Interviewer: The target is a DinB-like domain-containing protein from the Terrabacteria group: MDALVTSLTQVLDLLHDDILAAVDPLKDEEVNWVHPPLSNTIGILLRHIAASERYWIGEVAGGRVMHRVRSTEFGRERLSKAPLVDDLRHAHTEVREVVQKLTGADLMAEIEVDLRGSRRRATRAWVVMYSMQHTGYHLGQIQLFKKMATSR

The starting design is a 64-residue minibinder: GFEFTPEQAALLDELLDAGSREAFEEAIEKVRKKAERTGSKSDRNFLEFLESQAADPFFEHLQI

Computed backbone of the complex, before any changes:
Amino acid sequence: MDALVTSLTQVLDLLHDDILAAVDPLKDEEVNWVHPPLSNTIGILLRHIAASERYWIGEVAGGRVMHRVRSTEFGRERLSKAPLVDDLRHAHTEVREVVQKLTGADLMAEIEVDLRGSRRRATRAWVVMYSMQHTGYHLGQIQLFKKMATSR
Amino acid sequence: GFEFTPEQAALLDELLDAGSREAFEEAIEKVRKKAERTGSKSDRNFLEFLESQAADPFFEHLQI
């Protein structure tokens, strides 16, 4: 296995392990806790991470059709932790498989991406790293919200 | 919580794909005028949602 593929897989696994560890002790109440005046909950972020990784890693980098519907990520209904964690585990498995099927040459190849309405060229490696840095950013957000929700 | 109407969902999809703070702020103004015109709770809830997203310190990451 290419060393770059191995490294990307390891960082992806670390990010998902850290998210699952962060949310493991939370109850549904804390997953739905709204930090005033913010509107996004830990539950919304978990759903968003799964959808975003499927799109960027699965579809953009990997060529799989994911049918992302952005508005469904931010719906305001009360969420249950267990199905969110289950979906995130499935998303992890799916995108992990995509990364492990890429060769080093695939990762170095440039593809066309639509970034905020602009067409640009980027390597598949860049796309995978773009998705992983985004997940890491929301992991940090989840950790802060967890601290706030549990220390009130 | 609330669910988006089909029209609200379509607009939100467009805004999230564009990833632009300016597009969000323009949409907020249009939705504000609609909420004033209709007086509907659904339109007011959607306005509040858009305002909260645009004010979020993680706004740019929510676009990804």
């Amino acid at each position: 296995m290419d060393a770059l593929v191995t490294s990307l897989t390891q960082v992806l696994d670390l990010l998902h392990d850290d998210i699952l560890a962060a949310v493991d002790p939370l109850k549904d109440e804390e997953v739905n806790w709204v930090h005033p005046p913010l509107s996004n909950t830990i539950g919304i972020l978990l759903r968003h991470i799964a959808a975003s990784e499927r799109y960027w890693i699965g579809e953009v980098a990997g060529g799989r059709v994911m049918h992302r519907v952005r508005s469904t990520e931010f719906g305001r209904e009360r969420l249950s932790k267990a199905p969110l964690v289950d979906d995130l585990r499935h998303a992890h498995t799916e995108v992990r498989e995509v990364v492990q099927k890429l060769t080093g040459a695939d990762l170095m190849a440039e593809i066309e991406v639509d970034l905020r309405g602009s067409r640009r060229r980027a390597t598949r490696a860049w796309v995978v790293m773009y998705s992983m840095q985004h997940t890491g950013y929301h992991l940090g957000q989840i950790q802060l919200f967890k601290k706030m929700a549990t220390s009130r | 919580g609330f669910e988006f109407t089909p029209e609200q969902a379509a607009l939100l999809d467009e805004l999230l794909d564009a990833g632009s703070r300016e597009a969000f702020e323009e949409a907020i103004e249009k939705v504000r005028k609609k909420a004033e015109r209709t007086g509907s709770k659904s339109d007011r809830n959607f306005l509040e949602f858009l305002e909260s997203q645009a004010a979020d310190p993680f706004f740019e990451h929510l676009q990804i």

How does it sit?

Designer: Its first helix lies against target R70, S71 and F74, and its third against target S39, N40 and F74. Its C-terminal stretch reaches target W56, Y130, H134 and Y137, making hydrogen bonds through its backbone. All structures and effects here are computed predictions, with no measurements behind them.

Interviewer: With that as the reference, what do the binder substitutions D56T, F58I and H61F do?

Designer: Predicted binding is sharply reduced, with no reliable pose. In the reference, loop residue D56 hydrogen-bonds to target N40, while F58 and H61 rest against target Y137. The replacements remove a charge and reshape that packing, but their effects cannot be separated.

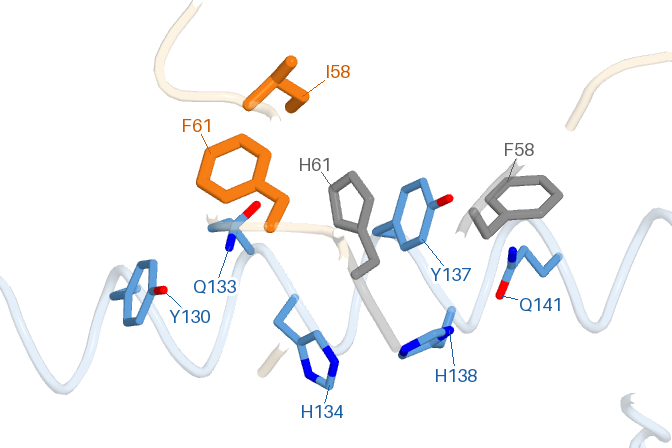
Binder H61F and F58I near target H134, Y137 and Q141, with old side chains gray, new ones orange and target residues blue. Each close-up shows one of several predicted models, with close polar atoms joined by dashes; some don't hold up in repeat predictions, and the text doesn't count them.

Interviewer: And Q53E, D56E and L62Q?

Designer: They are predicted to be very damaging, leaving the placement uncertain. Binder Q53 and D56 hydrogen-bond to target N40, and L62 touches target N40 and F74. Polar glutamine may be a poor partner for that ring.

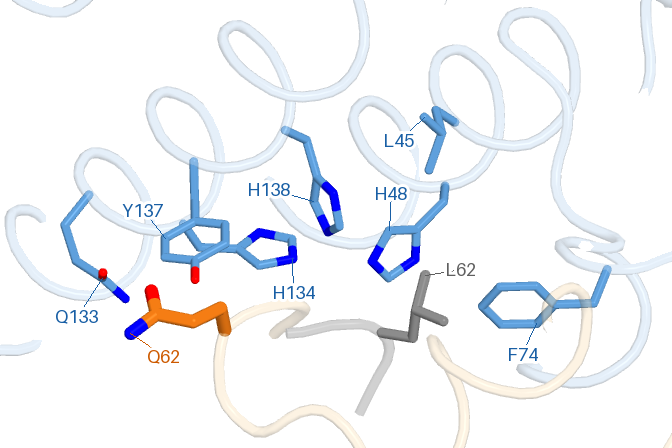
Binder L62Q, overlaid on the earlier pose, near target L45, H48 and F74.

Interviewer: What about G1E with L16K?

Designer: Predicted binding is much weaker, and no convincing complex forms. Binder G1 only grazes the target, but L16, in the first helix, lies against target R70 and F74. Lysine would bring a positive charge beside that arginine, a plausible cause.

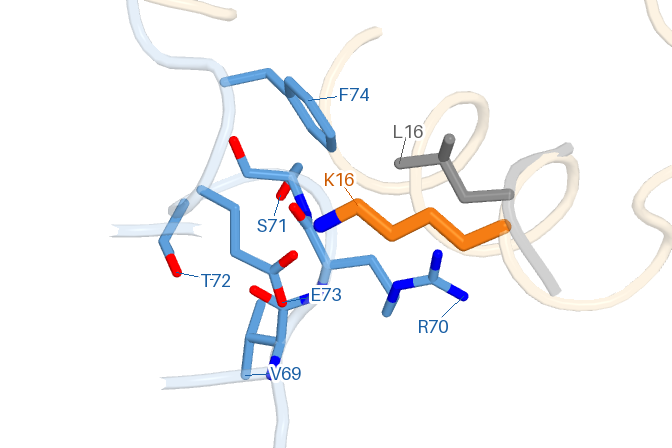
Binder L16K, superimposed on the earlier pose, beside target R70 and F74.

Interviewer: Suppose the step is F2L and Q53T.

Designer: That is expected to reduce affinity greatly, and the pose becomes unreliable. Binder F2 brushes target R76 and E77, while Q53 hydrogen-bonds to target S39 and N40. Both replacements are smaller and may fall short.

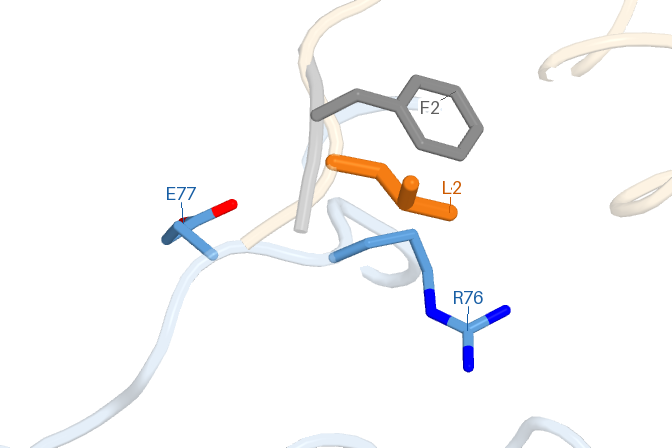
Binder F2L, placed on the earlier pose, by target R76 and E77.

Interviewer: How do Q53F, L62M and Q63L fare?

Designer: Predicted binding is greatly improved, and this becomes the reference. Binder F53 trades glutamine's hydrogen bonds for packing against target F74. Flexible M62 keeps leucine's contacts and also reaches target L45 and H138, while L63 retains the backbone hydrogen bond to target R70. Elsewhere, binder E60 gains a salt bridge to target R116, and D56 switches from target N40 to S39. Fuller nonpolar packing probably helps, though credit belongs to the set.

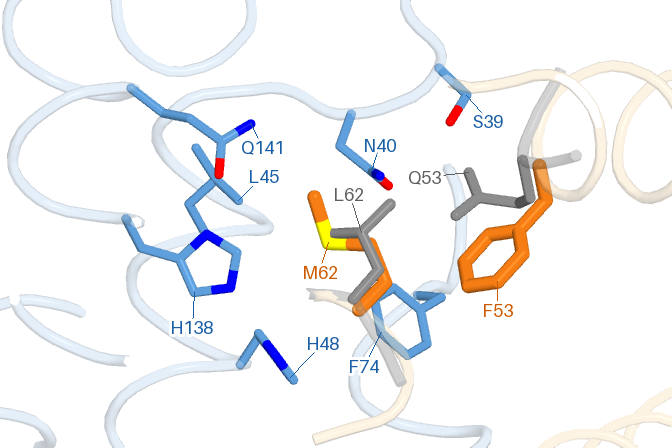
Binder L62M and Q53F around target L45, F74 and H138.

Interviewer: From there, what do D56K and F58L do?

Designer: They are predicted to be very harmful, yielding no trustworthy pose. Binder D56 hydrogen-bonds to target S39, including its backbone, which the longer, oppositely charged lysine may not manage. Leucine also replaces the ring beside target Y137 and Q141.

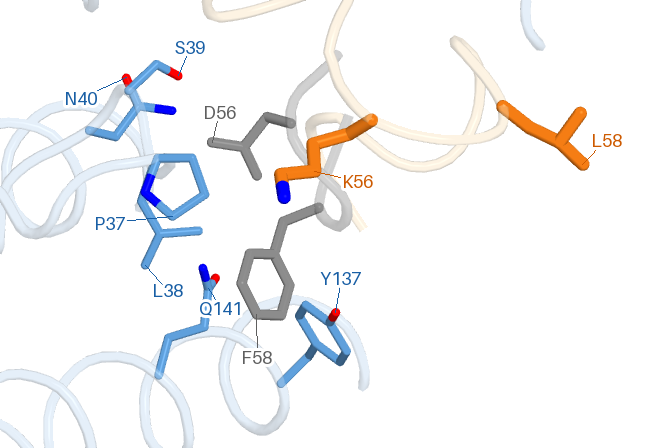
Binder D56K and F58L, overlaid on the earlier pose, near target S39, Y137 and Q141.

Interviewer: And D17E with F58E?

Designer: Predicted binding is essentially unchanged, so the reference stays. Binder E17 preserves the salt bridge to target R70. E58 still lies against target Y137 and Q141 and adds a hydrogen bond to the tyrosine, suggesting that a ring is dispensable here.

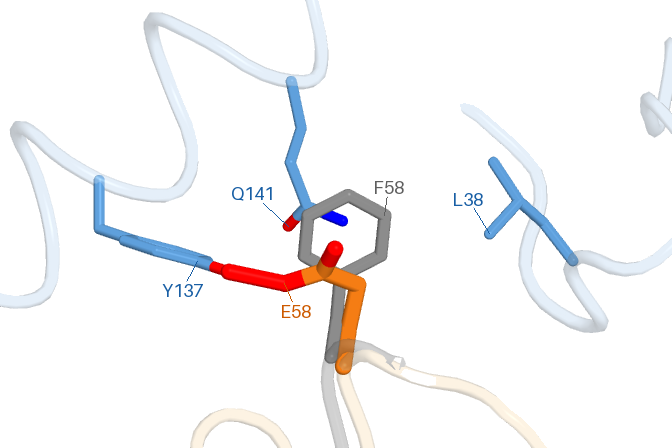
Binder F58E beside target Y137 and Q141.

Interviewer: What happens with L12S, L16M, D56Q and F58M?

Designer: Predicted binding is far weaker, without a dependable pose. Binder L12 and L16 normally cover target S71, R70 and F74, and serine offers much less nonpolar surface. The loop changes simultaneously, losing its aspartate, so the cause is unresolved.

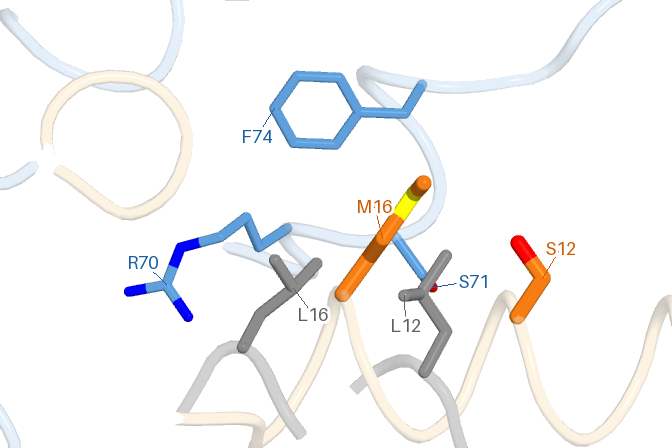
Binder L16M and L12S by target R70, S71 and F74.

Interviewer: Take G1D, D56I, H61R and I64W.

Designer: The combination is predicted to be severely damaging, and its position is uncertain. Binder H61 lies against target Y137, and I64 nestles among target W56, Y130 and H134. Larger residues could displace their backbone hydrogen bonds, and isoleucine cannot reproduce the side-chain bonding of binder D56.

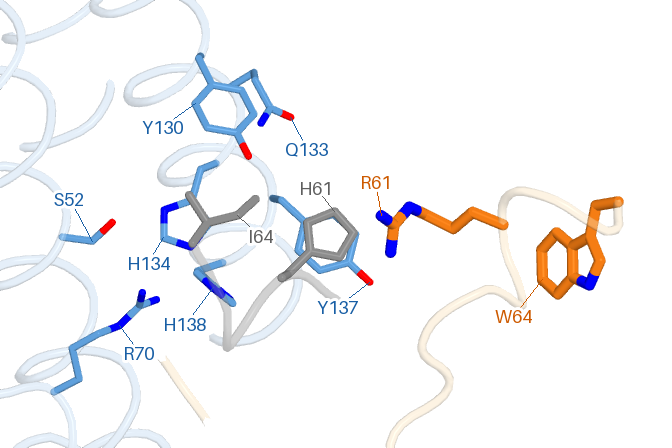
Binder I64W and H61R, superimposed on the earlier pose, near target Y130, H134 and Y137.

Interviewer: How about G19L and S52H?

Designer: They are expected to reduce affinity. Both binder positions go from marginal contact to packing, L19 against target R116 and H52 against target P37 and L38. However, binder P57 loses target L38, so the added bulk may displace existing packing.

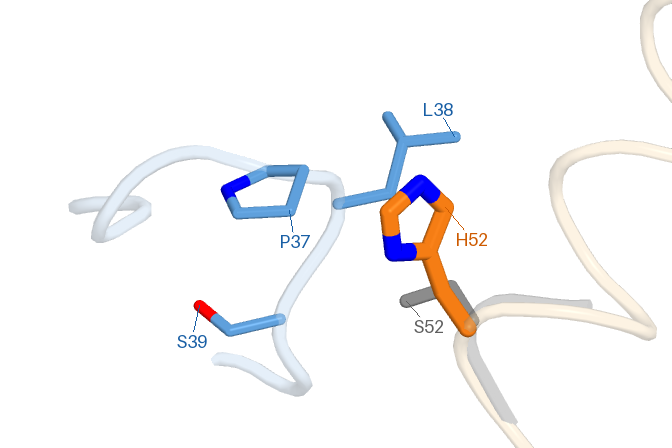
Binder S52H near target P37, L38 and S39.

Interviewer: What of F4L, D17T, F49D and F53Y?

Designer: Predicted binding is drastically reduced, and no clear pose emerges. Binder F4, F49 and F53 all touch target F74, so this step disturbs an aromatic cluster and puts a charge into it. Threonine also cannot keep the salt bridge to target R70.

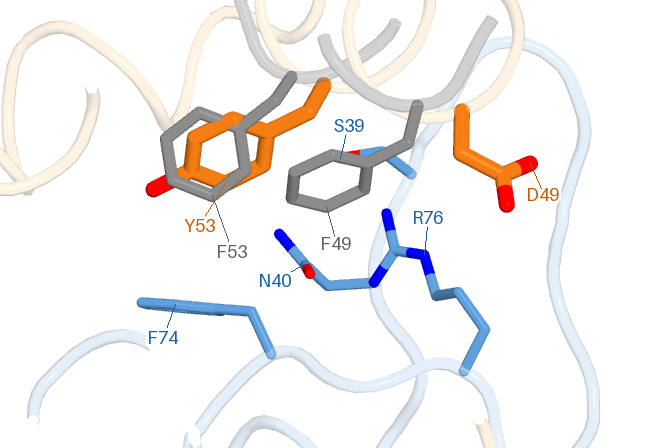
Binder F53Y and F49D, laid over the earlier pose, around target F74 and R76.

Interviewer: And A9T, M62F and L63D?

Designer: These are predicted to be highly harmful, leaving the arrangement in doubt. Binder A9 hardly meets the target, but M62 fits among target L45, F74 and H138, where a rigid ring may be awkward. Aspartate might also unsettle the neighboring backbone bond to target R70.

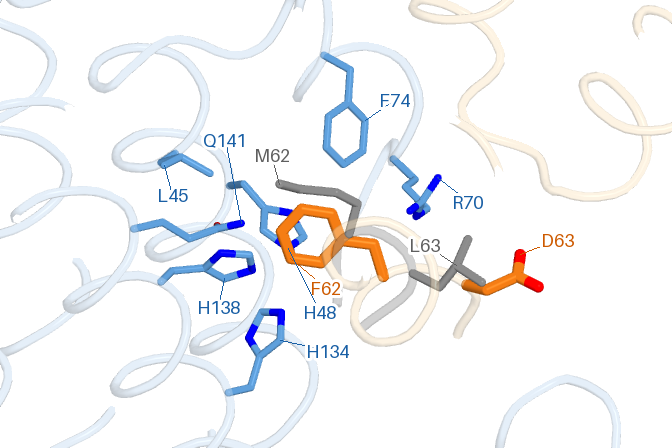
Binder M62F and L63D near target L45, R70, F74 and H138.

Interviewer: What does F4L do alongside F49A?

Designer: Predicted binding is much weaker. Both binder rings lie against target F74 in the reference, and neither smaller replacement keeps steady contact with the target. Binder M62 also slips off target N40 and H138. The pair of rings seems to support the wider interface.

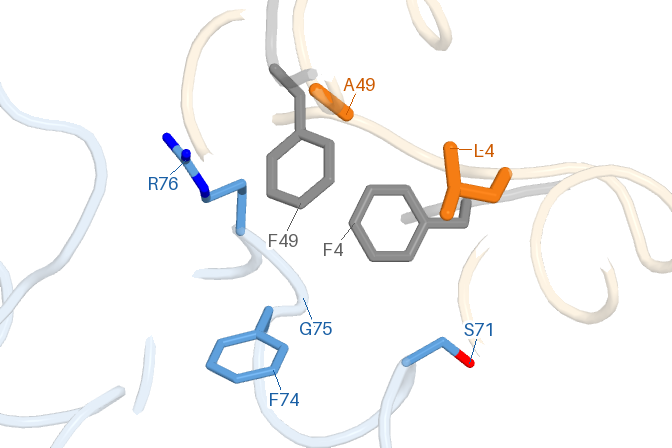
Binder F4L and F49A by target F74, G75 and R76.

Interviewer: Consider L12V and L16Q.

Designer: Expected affinity is greatly reduced. Binder V12 still touches target S71, and Q16 still touches target R70 and F74, so local contacts explain little. Farther away, binder P57 loses target L38 and M62 loses target H138, perhaps because the binder sits differently.

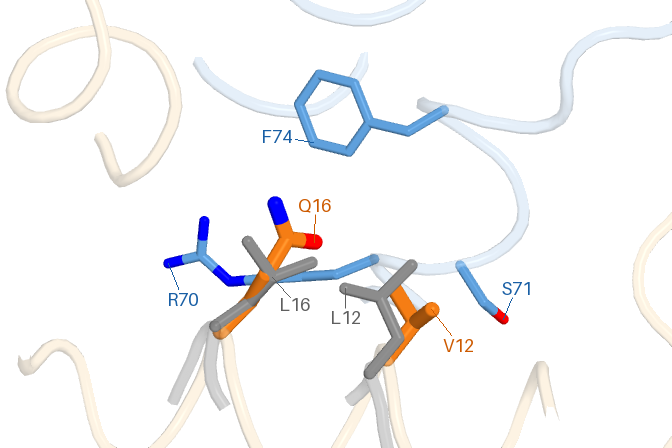
Binder L16Q and L12V beside target R70, S71 and F74.

Interviewer: What about G19A with F53W?

Designer: The pair is predicted to be strongly damaging. Binder A19 now packs against target R116, and W53 keeps target F74. Yet the salt bridge from binder D17 to target R70 disappears, as does the backbone bond from binder H61 to target H48. Extra bulk at either position may shift the fit.

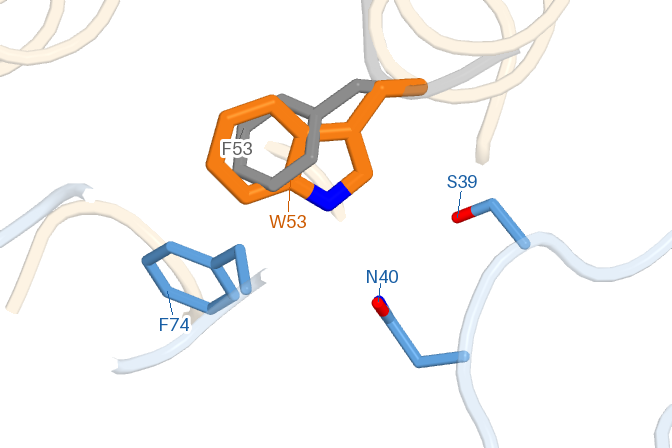
Binder F53W near target S39, N40 and F74.

Interviewer: How do S52A and F58N turn out?

Designer: Predicted binding is stronger, making this the reference. Binder A52 stays small, just touching target S39. N58 keeps contact with target Y137 and Q141 and hydrogen-bonds to the tyrosine, while binder H61 gains a backbone bond to target H138. Glutamate also bonds to that tyrosine in an earlier step with no net gain, so that bond alone may not explain this.

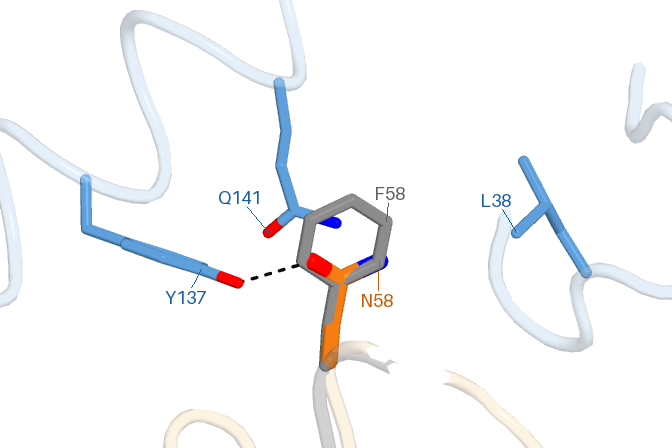
Binder F58N next to target Y137 and Q141.

Interviewer: And F2W, E14K, K30E and K33A?

Designer: They are predicted to be advantageous and are carried forward. Binder W2 retains phenylalanine's packing against target R76 and adds backbone-to-backbone hydrogen bonds with target R76 and E77. The other positions, in the first two helices, have no lasting target contact before or after. Tryptophan is the likeliest contributor, though the others could act through charge or folding.

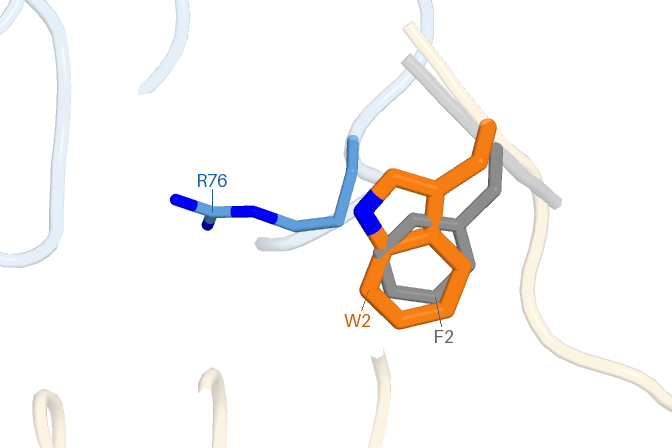
Binder F2W against target R76.

Interviewer: Which design comes out best overall?

Designer: This one, with a confidently modelled interface and much stronger predicted binding than the start: GWEFTPEQAALLDKLLDAGSREAFEEAIEEVRAKAERTGSKSDRNFLEFLEAFAADPNFEHMLI

It carries F2W, E14K, K30E, K33A, S52A, Q53F, F58N, L62M and Q63L.

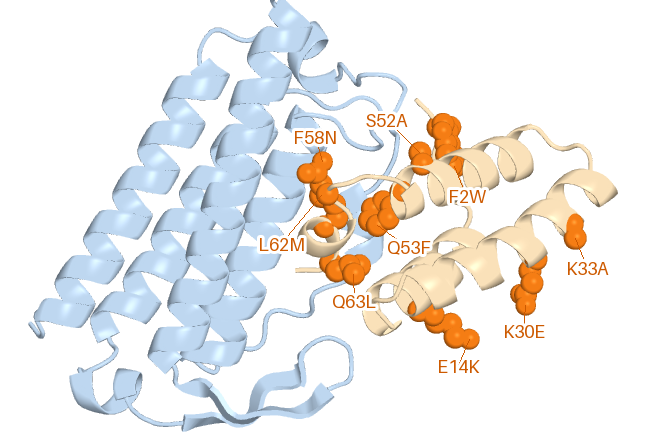
The final complex, with the target pale blue, the binder pale orange and side chains that differ from the start as orange spheres.

Interviewer: What does this target want from a binder?

Designer: The predictions favor nonpolar cover around target F74: phenylalanines at binder positions 4, 49 and 53, leucine at 16 with another nearby at 12, and flexible methionine at 62. They favor an acid at binder 17 for target R70, aspartate at 56 for target S39, asparagine at 58 for target Y137, and tryptophan at 2 beside target R76. Binder residues 60 to 64 supply backbone hydrogen bonds, with H61 and I64 also packing against target aromatics.

Since the substitutions come in groups, individual preferences remain inferences. The predictions argue against shrinking or charging the cluster around target F74, replacing binder D56, adding bulk at binder 19 or 52, and crowding the binder's C-terminal stretch with larger side chains at 61, 62 or 64.